The target is a hydroxylase from Azospirillum thermophilum, possibly one domain of it: MPEFLNRWTRKAADANGRPPRPAPETPGEIVREALRTVLDPEVGVNIVDLGLVYAVEATEERVRTDITLTTPTCPLGETVAEDARAAIRQALPGVRDLSVRLVWEPAWTPAMMSDDARRQLGW
The binder is a 63-residue miniprotein, and it starts as: QTKRELLRDYRRFLRSRAARLKRVRRELRRRGNEELIEAAFRGHLAFNEAMGEEMNERIRRAQ

Backbone model:
């Protein structure tokens, strides 16, 4: 999990003692928050918390996002990428140059999951 | 079955599996069986990898 974002999630707590995340301010933060609505169909947890979003480069008009999957054999990879594109377009309606790529390097491991994802999965 | 129908059905199947995994993990945690929680998750991913390979073959053959 990027250290930059972790500082903001420690402020005030939710009902389970976890702080709420601050409202997103930059286009990159807006994109990552939108991607939290995209669920991995194999695990049922959002792709940001699973550590499947490897890169986000964003302005209000141009977005480049690299995502991966828990396995390279998943037949729903393009479905997830399409869900991500839809989420980003809803969050940044002025975007006119949007690329979501499936990437395989580095290979995903469970260690890339956030603490929230681990708790949702029973750790 | 068309490719679109196969993908739709597979997505629904995987979502059902993910929901079942959550229930199994809750029960294992309630019983204090942390080693089985890890094993259940890794087995879930391994099974899905094998199913994905099989489903890709079926999609390749479909209309």
């Amino acid at each position: 999990m990027p250290e930059f974002l972790n500082r903001w999630t420690r402020k005030a707590a939710d009902a389970n003692g976890r702080p709420p995340r601050p409202a997103p301010e930059t286009p990159g933060e807006i994109v990552r928050e939108a991607l939290r609505t995209v669920l991995d169909p194999e695990v049922g947890v959002n792709i940001v918390d699973l550590g499947l979003v490897y890169a986000v480069e964003a302005t209000e008009e141009r977005v480049r996002t690299d995502i991966t999957l828990t396995t390279p054999t998943c037949p729903l990879g393009e479905t997830v990428a399409e869900d991500a594109r839809a989420a980003i377009r809803q969050a940044l309606p002025g975007v006119r140059d949007l690329s979501v790529r499936l990437v395989w390097e580095p290979a995903w491991t469970p260690a890339m999951m956030s603490d929230d994802a681990r708790r949702q999965l029973g750790w | 079955q068309t490719k679109r129908e196969l993908l739709r059905d597979y997505r629904r199947f995987l979502r059902s599996r993910a929901a079942r995994l959550k229930r199994v993990r809750r029960e294992l945690r309630r019983r204090g069986n942390e080693e089985l929680i890890e094993a259940a998750f890794r087995g879930h991913l391994a099974f899905n990898e094998a199913m994905g390979e099989e489903m890709n073959e079926r999609i390749r053959r479909a209309q």

The binder lays two helices across a patch of target loops and short helical stretches. Much of the patch is nonpolar: V43, P75, L76, W108, P110, M113, L121 and W123. Two acids, E42 and D83, sit among these residues, with T70, T71 and T73 along one side. In the starting model, the binder's first helix places L7 and Y10 on the target's P75 and L76, R11 beside D83, L14 on P41 and A18 on V43. The second helix places F41 among V43, P110, M113, L121 and W123, and runs E49, E53 and N56 past T71, T73 and P75. Everything here is computed: a structure prediction model supplies the complexes, and its confidence in the interface stands in for the effect of each sequence change, so nothing has been measured.

Each step below changes two binder residues in the parent sequence, the best design so far.

Can you tell me whether L14→A + E53→M is better than, worse than or the same as the parent sequence for binding the target? Better, by prediction, and both mutations are carried forward. L14, in the first helix, rests on the target's P41; the smaller A14 sits against E42 instead. Nearby, Y10 gains an H-bond to E42 and R15 settles on P41, while L7 loses L76. In the second helix, residue 53 touches T73 before and after. Perhaps the smaller side chain at 14 lets its neighbors sit closer, but the two mutations are not separated.

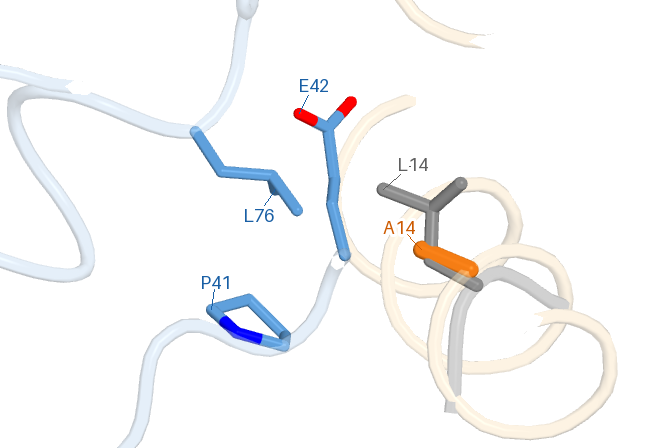
Close-up of L14→A near the target's P41, E42 and L76, with the old side chain in gray, the new one in orange and the target's residues in blue. These views use one predicted model apiece and draw its polar contacts as dashes; the description keeps to bonds found in a majority of the models.

What is the verdict on Y10→R + M55→I? Detrimental, with binding predicted to be far worse, so the parent sequence stays. Y10 bonds to the target's E42 and lies on P75 and L76, while M55, in the second helix, also touches P75. In the variant, the model cannot place either new residue reliably. A likely reason is the loss of Y10's aromatic ring from a nonpolar spot, which arginine's charge does not replace, though M55→I could contribute.

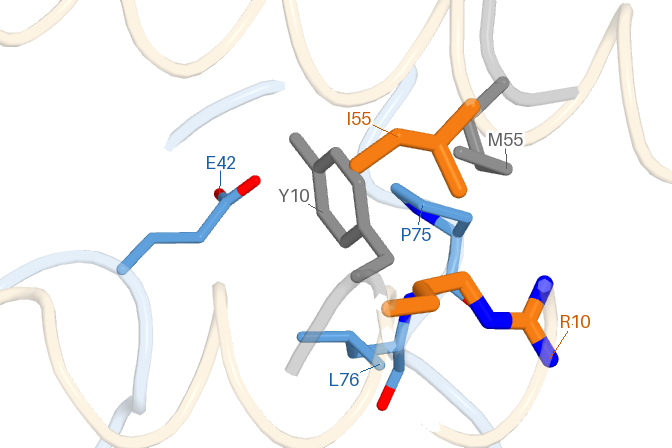
Close-up of Y10→R and M55→I, with the variant laid onto the earlier design's pose, near the target's E42, P75 and L76.

Does L21→F + R25→L hurt or help the binder's predicted binding to the target? It helps, and the parent sequence now takes both mutations. R25, late in the first helix, H-bonds to the backbone of the target's Q120 and lies along Q120, L121 and G122. L25 keeps only L121, a nonpolar partner that suits leucine, which may be why the polar contacts are not missed. L21 is at the edge of the interface, and F21 finds no lasting contact there. E38 also loses its H-bond to W123, so the gain is not fully explained.

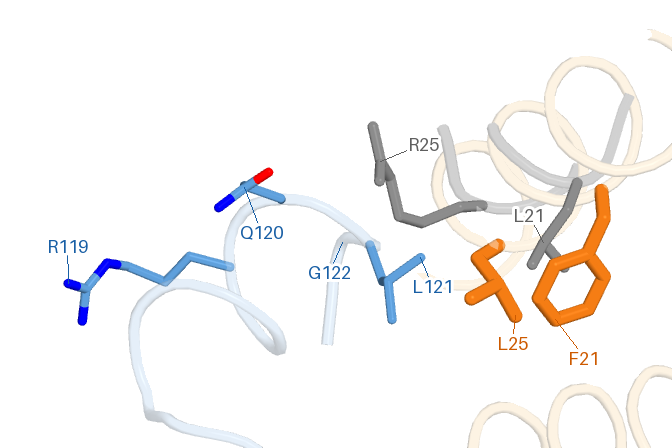
Close-up of R25→L and L21→F near the target's R119, Q120, L121 and G122.

Is A18→Y + N48→R deleterious to binding of the target? Yes, it is predicted to be strongly so, and the parent sequence is kept. On paper the contacts look richer. Y18 touches V43 and L121 and H-bonds to L121's backbone, where A18 touches only V43. R48 forms a salt bridge with the target's E42 and an H-bond to T70. Yet R11 loses its salt bridge with D83. One inference is that tyrosine is too large for the place alanine fills, but either mutation could be at fault.

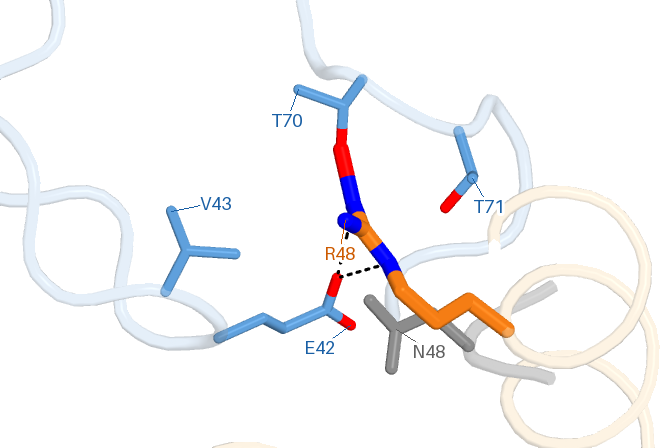
Close-up of N48→R near the target's E42, V43, T70 and T71.

How is binding affected by R11→H + A18→D? Negatively, and by a large margin in the prediction; neither mutation is kept. R11, in the first helix, pairs with the target's D83 and touches L76 and T79. H11 gives up D83 and T79, and touches P41 and L76. D18 stays against V43, where a negative charge suits a nonpolar partner poorly. That mismatch may explain the drop, but the lost salt bridge is an equally open suspect at this point.

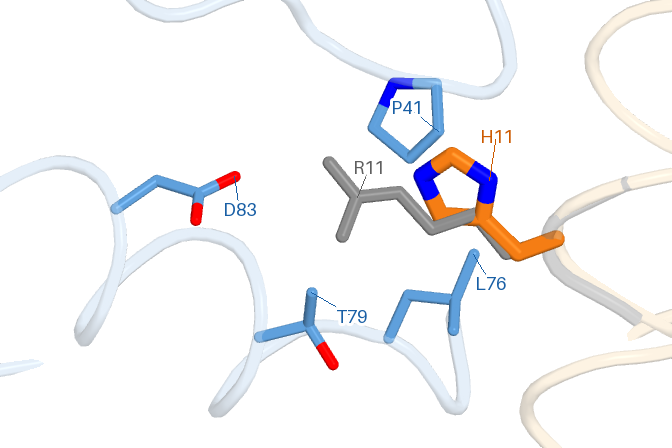
Close-up of R11→H near the target's P41, L76, T79 and D83.

Is the M55→I + I59→M variant better than the parent sequence, worse, or the same? About the same, as modelled, so the parent sequence does not change. Both residues lie toward the end of the second helix. I55 keeps M55's contact with the target's P75, and residue 59 is marginal in either form. Exchanging one nonpolar side chain for another probably changes little here. The result also makes M55→I a less likely culprit in the earlier failure alongside Y10→R.

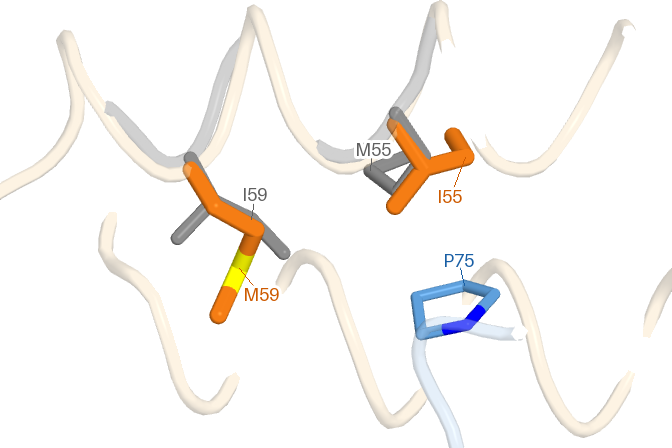
Close-up of M55→I and I59→M near the target's P75.

And the verdict on R11→D + E38→D? Neutral: predicted binding is about the same, and the parent sequence stands. D11 loses the salt bridge with the target's D83 and the contact with T79, keeping only L76. It even sets a negative charge near another, yet no cost appears, and the contacts do not say why. At 38, in the second helix, aspartate keeps glutamate's charge and its contact with W123. The R11 salt bridge therefore seems to count for little, which shifts suspicion for the previous R11 failure toward A18→D.

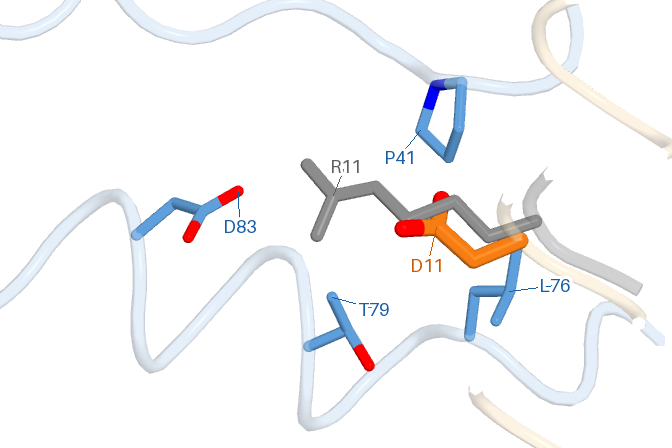
Close-up of R11→D near the target's P41, L76, T79 and D83.

Say whether F21→L + N48→M hurts or helps predicted binding. It helps, and both mutations enter the parent sequence. Position 21 returns to its starting leucine, which lies only at the fringe of V43 and L121. N48, in the second helix, H-bonds to the backbone of the target's E42; M48 gives up that bond but still lies against E42. Elsewhere, L7 regains L76, R26 H-bonds to Q120's backbone and R42 reaches P110, while R15 lets go of P41. The H-bond from N48 seems dispensable, but the contacts do not show which mutation brings the gain.

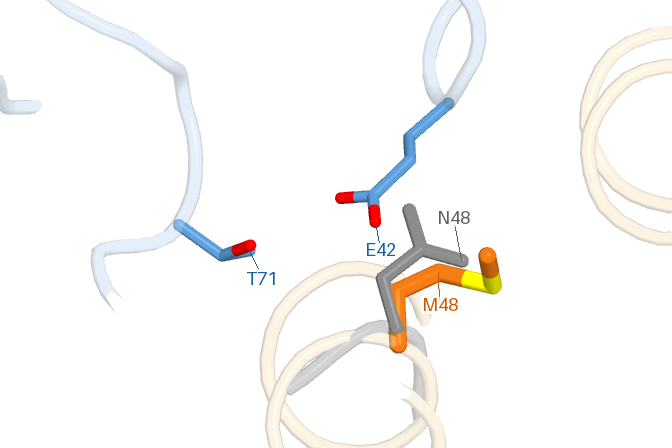
Close-up of N48→M near the target's E42 and T71.

Is R29→K + E49→V deleterious to binding? No, the prediction is neutral, and the parent sequence carries on unaltered. K29, at the end of the first helix, keeps R29's contact with the target's W123 and the H-bond to its backbone, as its matching positive charge would allow. V49, in the second helix, touches T71 but no longer P72. Its H-bond to T73 comes from the binder's own backbone, so it survives the change of side chain.

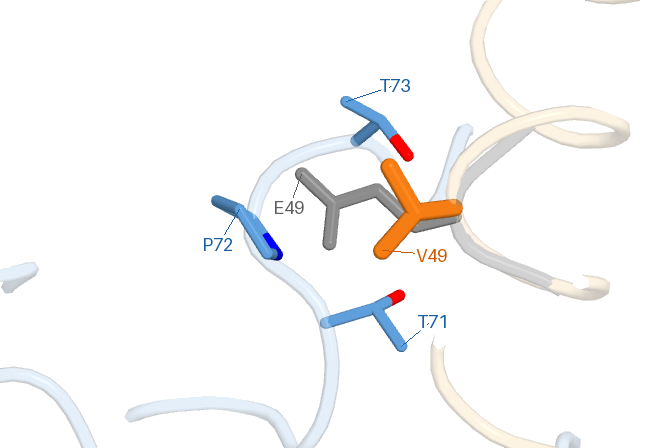
Close-up of E49→V near the target's T71, P72 and T73.

How is binding affected by A14→R + F41→R? Very negatively, by prediction, and the parent sequence remains. F41 is the second helix's broadest contact, touching the target's V43, W108, P110, M113, L121 and W123, while A14 sits by P41 and E42. In the variant, the binder is placed differently and neither arginine holds a lasting contact. A charged side chain is a poor substitute for an aromatic one among so many nonpolar neighbors. A14→R may add to the damage, and this pair cannot tell.

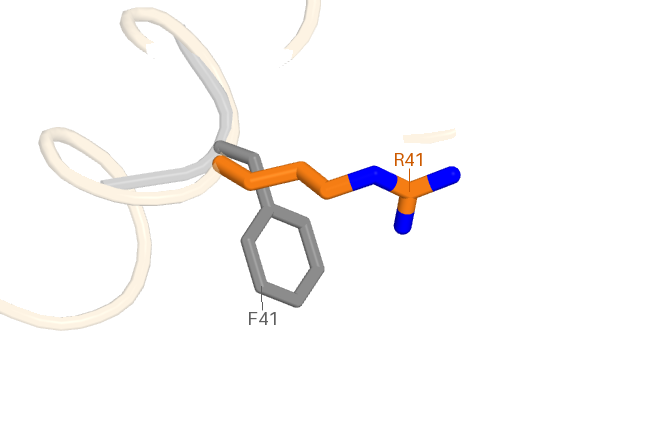
Close-up of F41→R, with the old binder laid onto the new pose, where no target residue is close enough to be drawn.

Would you call R11→N + M53→L better, worse, or the same for binding the target? The same, or nearly so, in the model's estimate, and nothing is carried forward. N11 loses the salt bridge with the target's D83 but stays on L76. L53, in the second helix, touches T73 just as M53 does. As with R11→D, removing the positive charge at 11 has no visible price, so that salt bridge again looks optional.

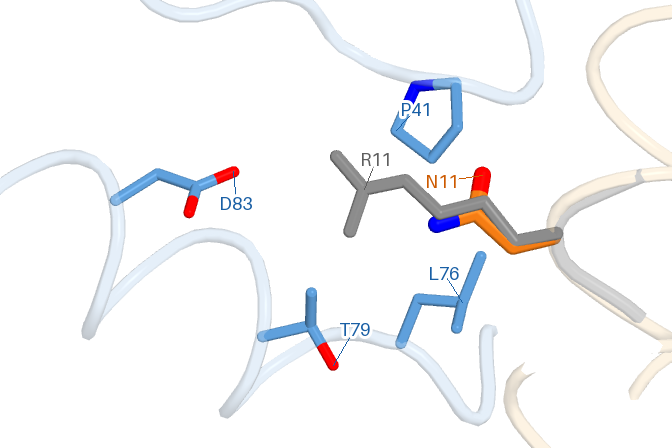
Close-up of R11→N near the target's P41, L76, T79 and D83.

What about R29→K + R42→E: what is the verdict? Neutral, with predicted binding about level, and the parent sequence is retained. K29 again reproduces R29's contact with the target's W123 and the H-bond to its backbone. In the second helix, the binder's R42 touches the target's P110, and the glutamate that replaces it is only marginally close. Proline carries no charge, so reversing the charge opposite it may matter little.

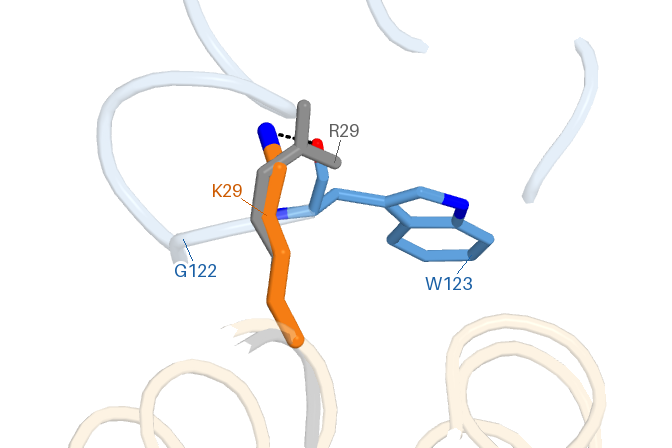
Close-up of R29→K near the target's G122 and W123.

Does E38→Q + M53→Q hurt or help? Neither, according to the prediction, so the parent sequence is unchanged. Q38 stays on the target's W123 without E38's charge, and E34 picks up an H-bond to W123. Q53 remains on T73, as M53 and L53 do. A polar side chain is plausible beside threonine, which is itself polar, so position 53 looks permissive.

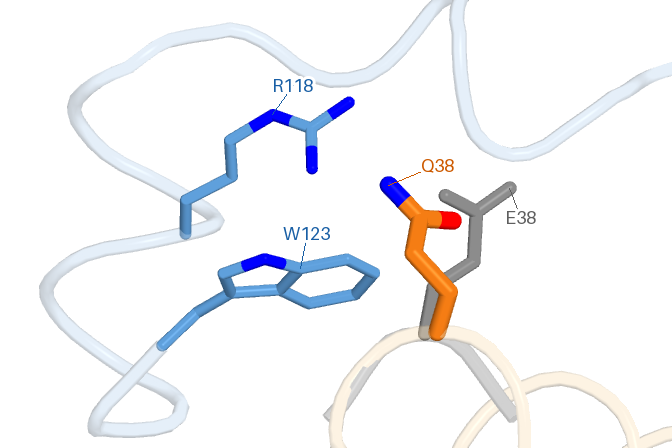
Close-up of E38→Q near the target's R118 and W123.

Is F41→H + E49→Q deleterious to binding of the target? Yes, the predicted loss is large, and the parent sequence is kept. H41 still touches the target's P110, M113 and W123, but loses V43, W108 and L121, and R42 lets go of P110. Q49 keeps T71, T73 and the backbone H-bond. Histidine is aromatic but more polar than phenylalanine, which probably suits this nonpolar pocket less well. E49→Q looks the milder change, though it is not tested alone.

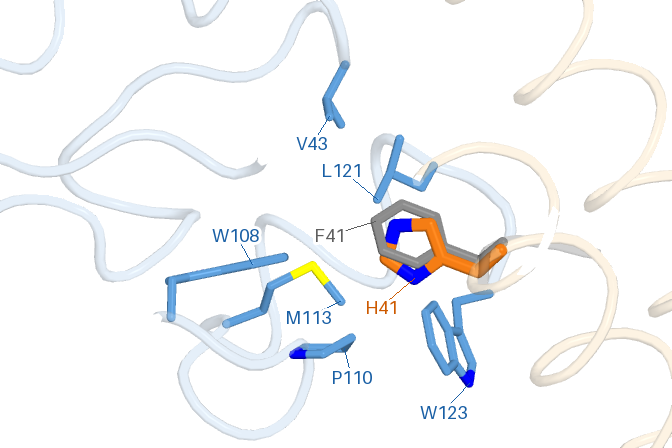
Close-up of F41→H near the target's V43, W108, P110, M113, L121 and W123.

How is binding affected by E49→R + M55→F? It isn't, really, as far as the model can tell, and the parent sequence stays. R49 keeps every contact E49 has with the target's T71, P72 and T73, including the backbone H-bond. F55 sits only at the margin of P75, while Y10 adds contact with E42. Threonine and proline are uncharged, which may be why the sign of the charge at 49 makes so little difference.

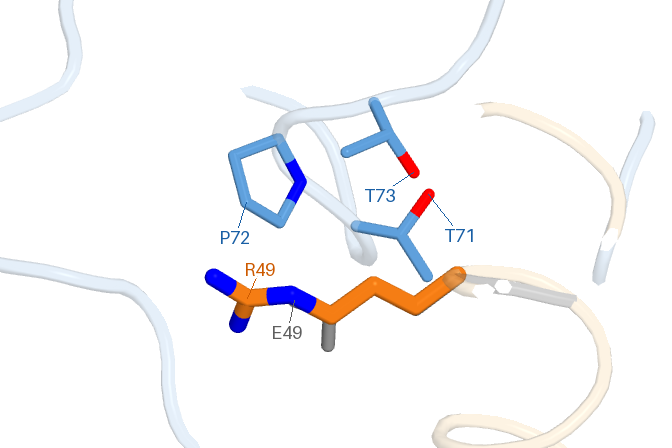
Close-up of E49→R near the target's T71, P72 and T73.

Is the F41→L + E49→V variant better, worse, or the same? About the same, by prediction, and the parent sequence holds. L41 touches only the target's P110 and W123, fewer residues than H41 does, yet it escapes the histidine variant's penalty. The likely difference is that leucine is nonpolar. V49 behaves as before, keeping T71 and the backbone H-bond to T73.

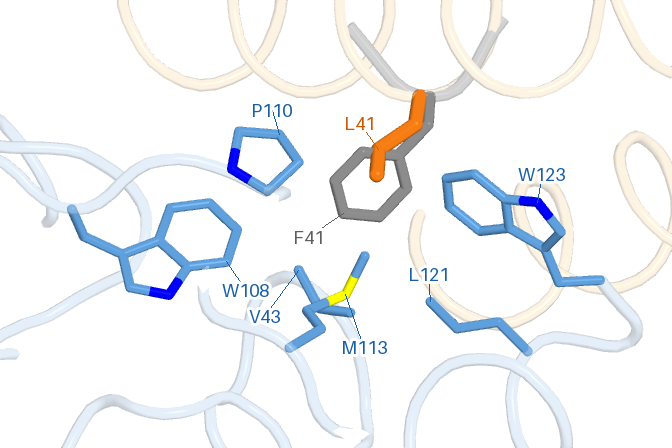
Close-up of F41→L near the target's V43, W108, P110, M113, L121 and W123.

Verdict on F41→Q + G52→V? Detrimental, and heavily so in the prediction; the parent sequence is not replaced. The binder is placed differently, and neither Q41 nor V52 keeps a lasting contact. G52 is marginal to begin with, near the target's T73 and P75. Glutamine's polarity fits the pattern seen with arginine and histidine at 41, although G52→V could also disturb the second helix's fit.

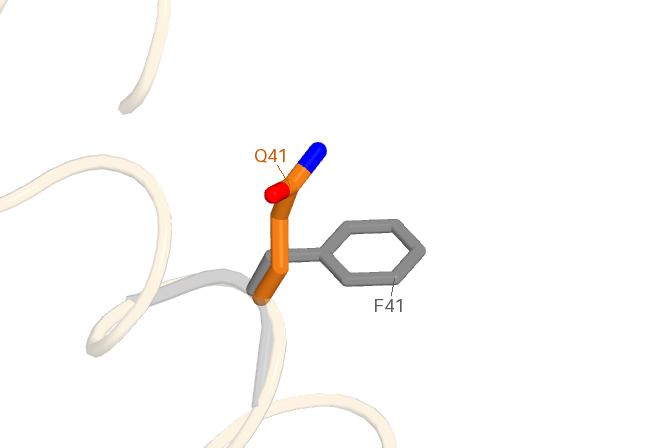
Close-up of F41→Q, with the old binder laid onto the new pose, where no target residue is close enough to be drawn.

Does Y10→K + R29→F hurt or help the binder's binding to the target? It hurts, with a large predicted loss, and the parent sequence stands. The binder moves to a different placement. K10 leaves the target's E42, P75 and L76 and is only marginally near W123, while F29 holds nothing. Like arginine, lysine lacks the aromatic ring that Y10 offers P75 and L76. R29→F also removes a positive charge that lysine preserves, so the blame may be shared.

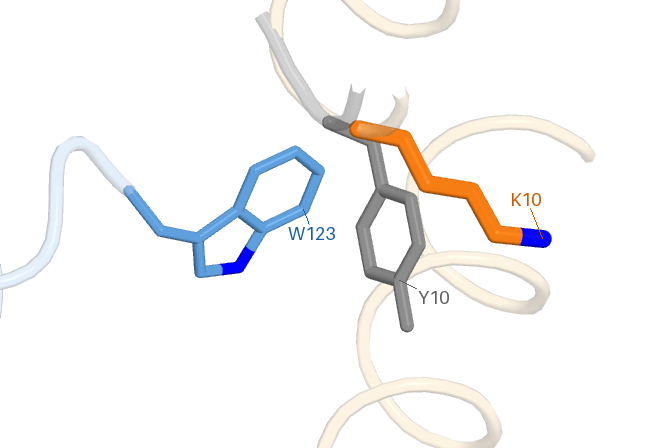
Close-up of Y10→K, with the old binder laid onto the new pose, near the target's W123.

The best design overall is therefore the parent sequence from the F21→L + N48→M step. It differs from the start by L14→A, R25→L, N48→M and E53→M, and is predicted to bind far better: QTKRELLRDYRRFARSRAARLKRVLRELRRRGNEELIEAAFRGHLAFMEAMGMEMNERIRRAQ

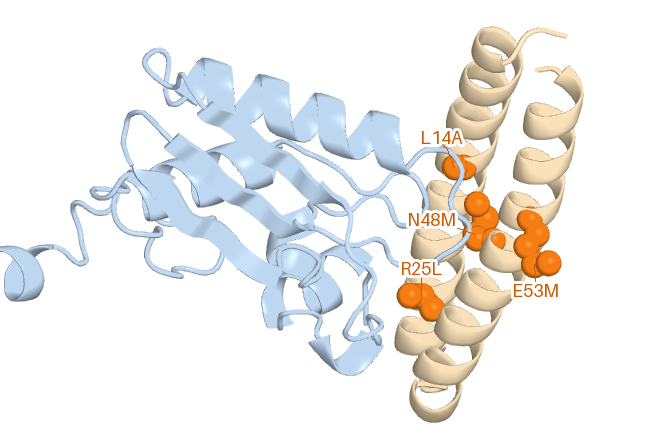
The whole final complex, with the target in pale blue, the binder in pale orange and the side chains that differ from the start as orange spheres.

So what does this target want from a binder? The predictions favor a nonpolar side chain at 41, facing V43, W108, P110, M113, L121 and W123. Phenylalanine serves and leucine is tolerated, while every pair that puts arginine, histidine or glutamine there fails. They also favor keeping tyrosine at 10, against P75, L76 and E42, since both pairs that replace it with a positive charge fail. Small alanine looks best kept at 18, beside V43, and probably at 14, beside P41 and E42, though each of these failures comes with a second mutation. Leucine at 25, toward L121, and methionine at 48, beside E42, belong to improving pairs, so their individual shares stay uncertain.

Other positions look forgiving. Position 11 accepts aspartate or asparagine despite losing the salt bridge with D83. Position 29 accepts lysine, but phenylalanine appears there only in a failed pair. Positions 38, 42, 49, 53 and 55 each tolerate several side chains or a marked change of character. The things to avoid, as the model sees it, are polar or charged groups at 41, loss of the ring at 10, and bulk or charge at 18. Nor is a longer list of contacts a safe guide: A18→Y + N48→R gains several and still fares far worse.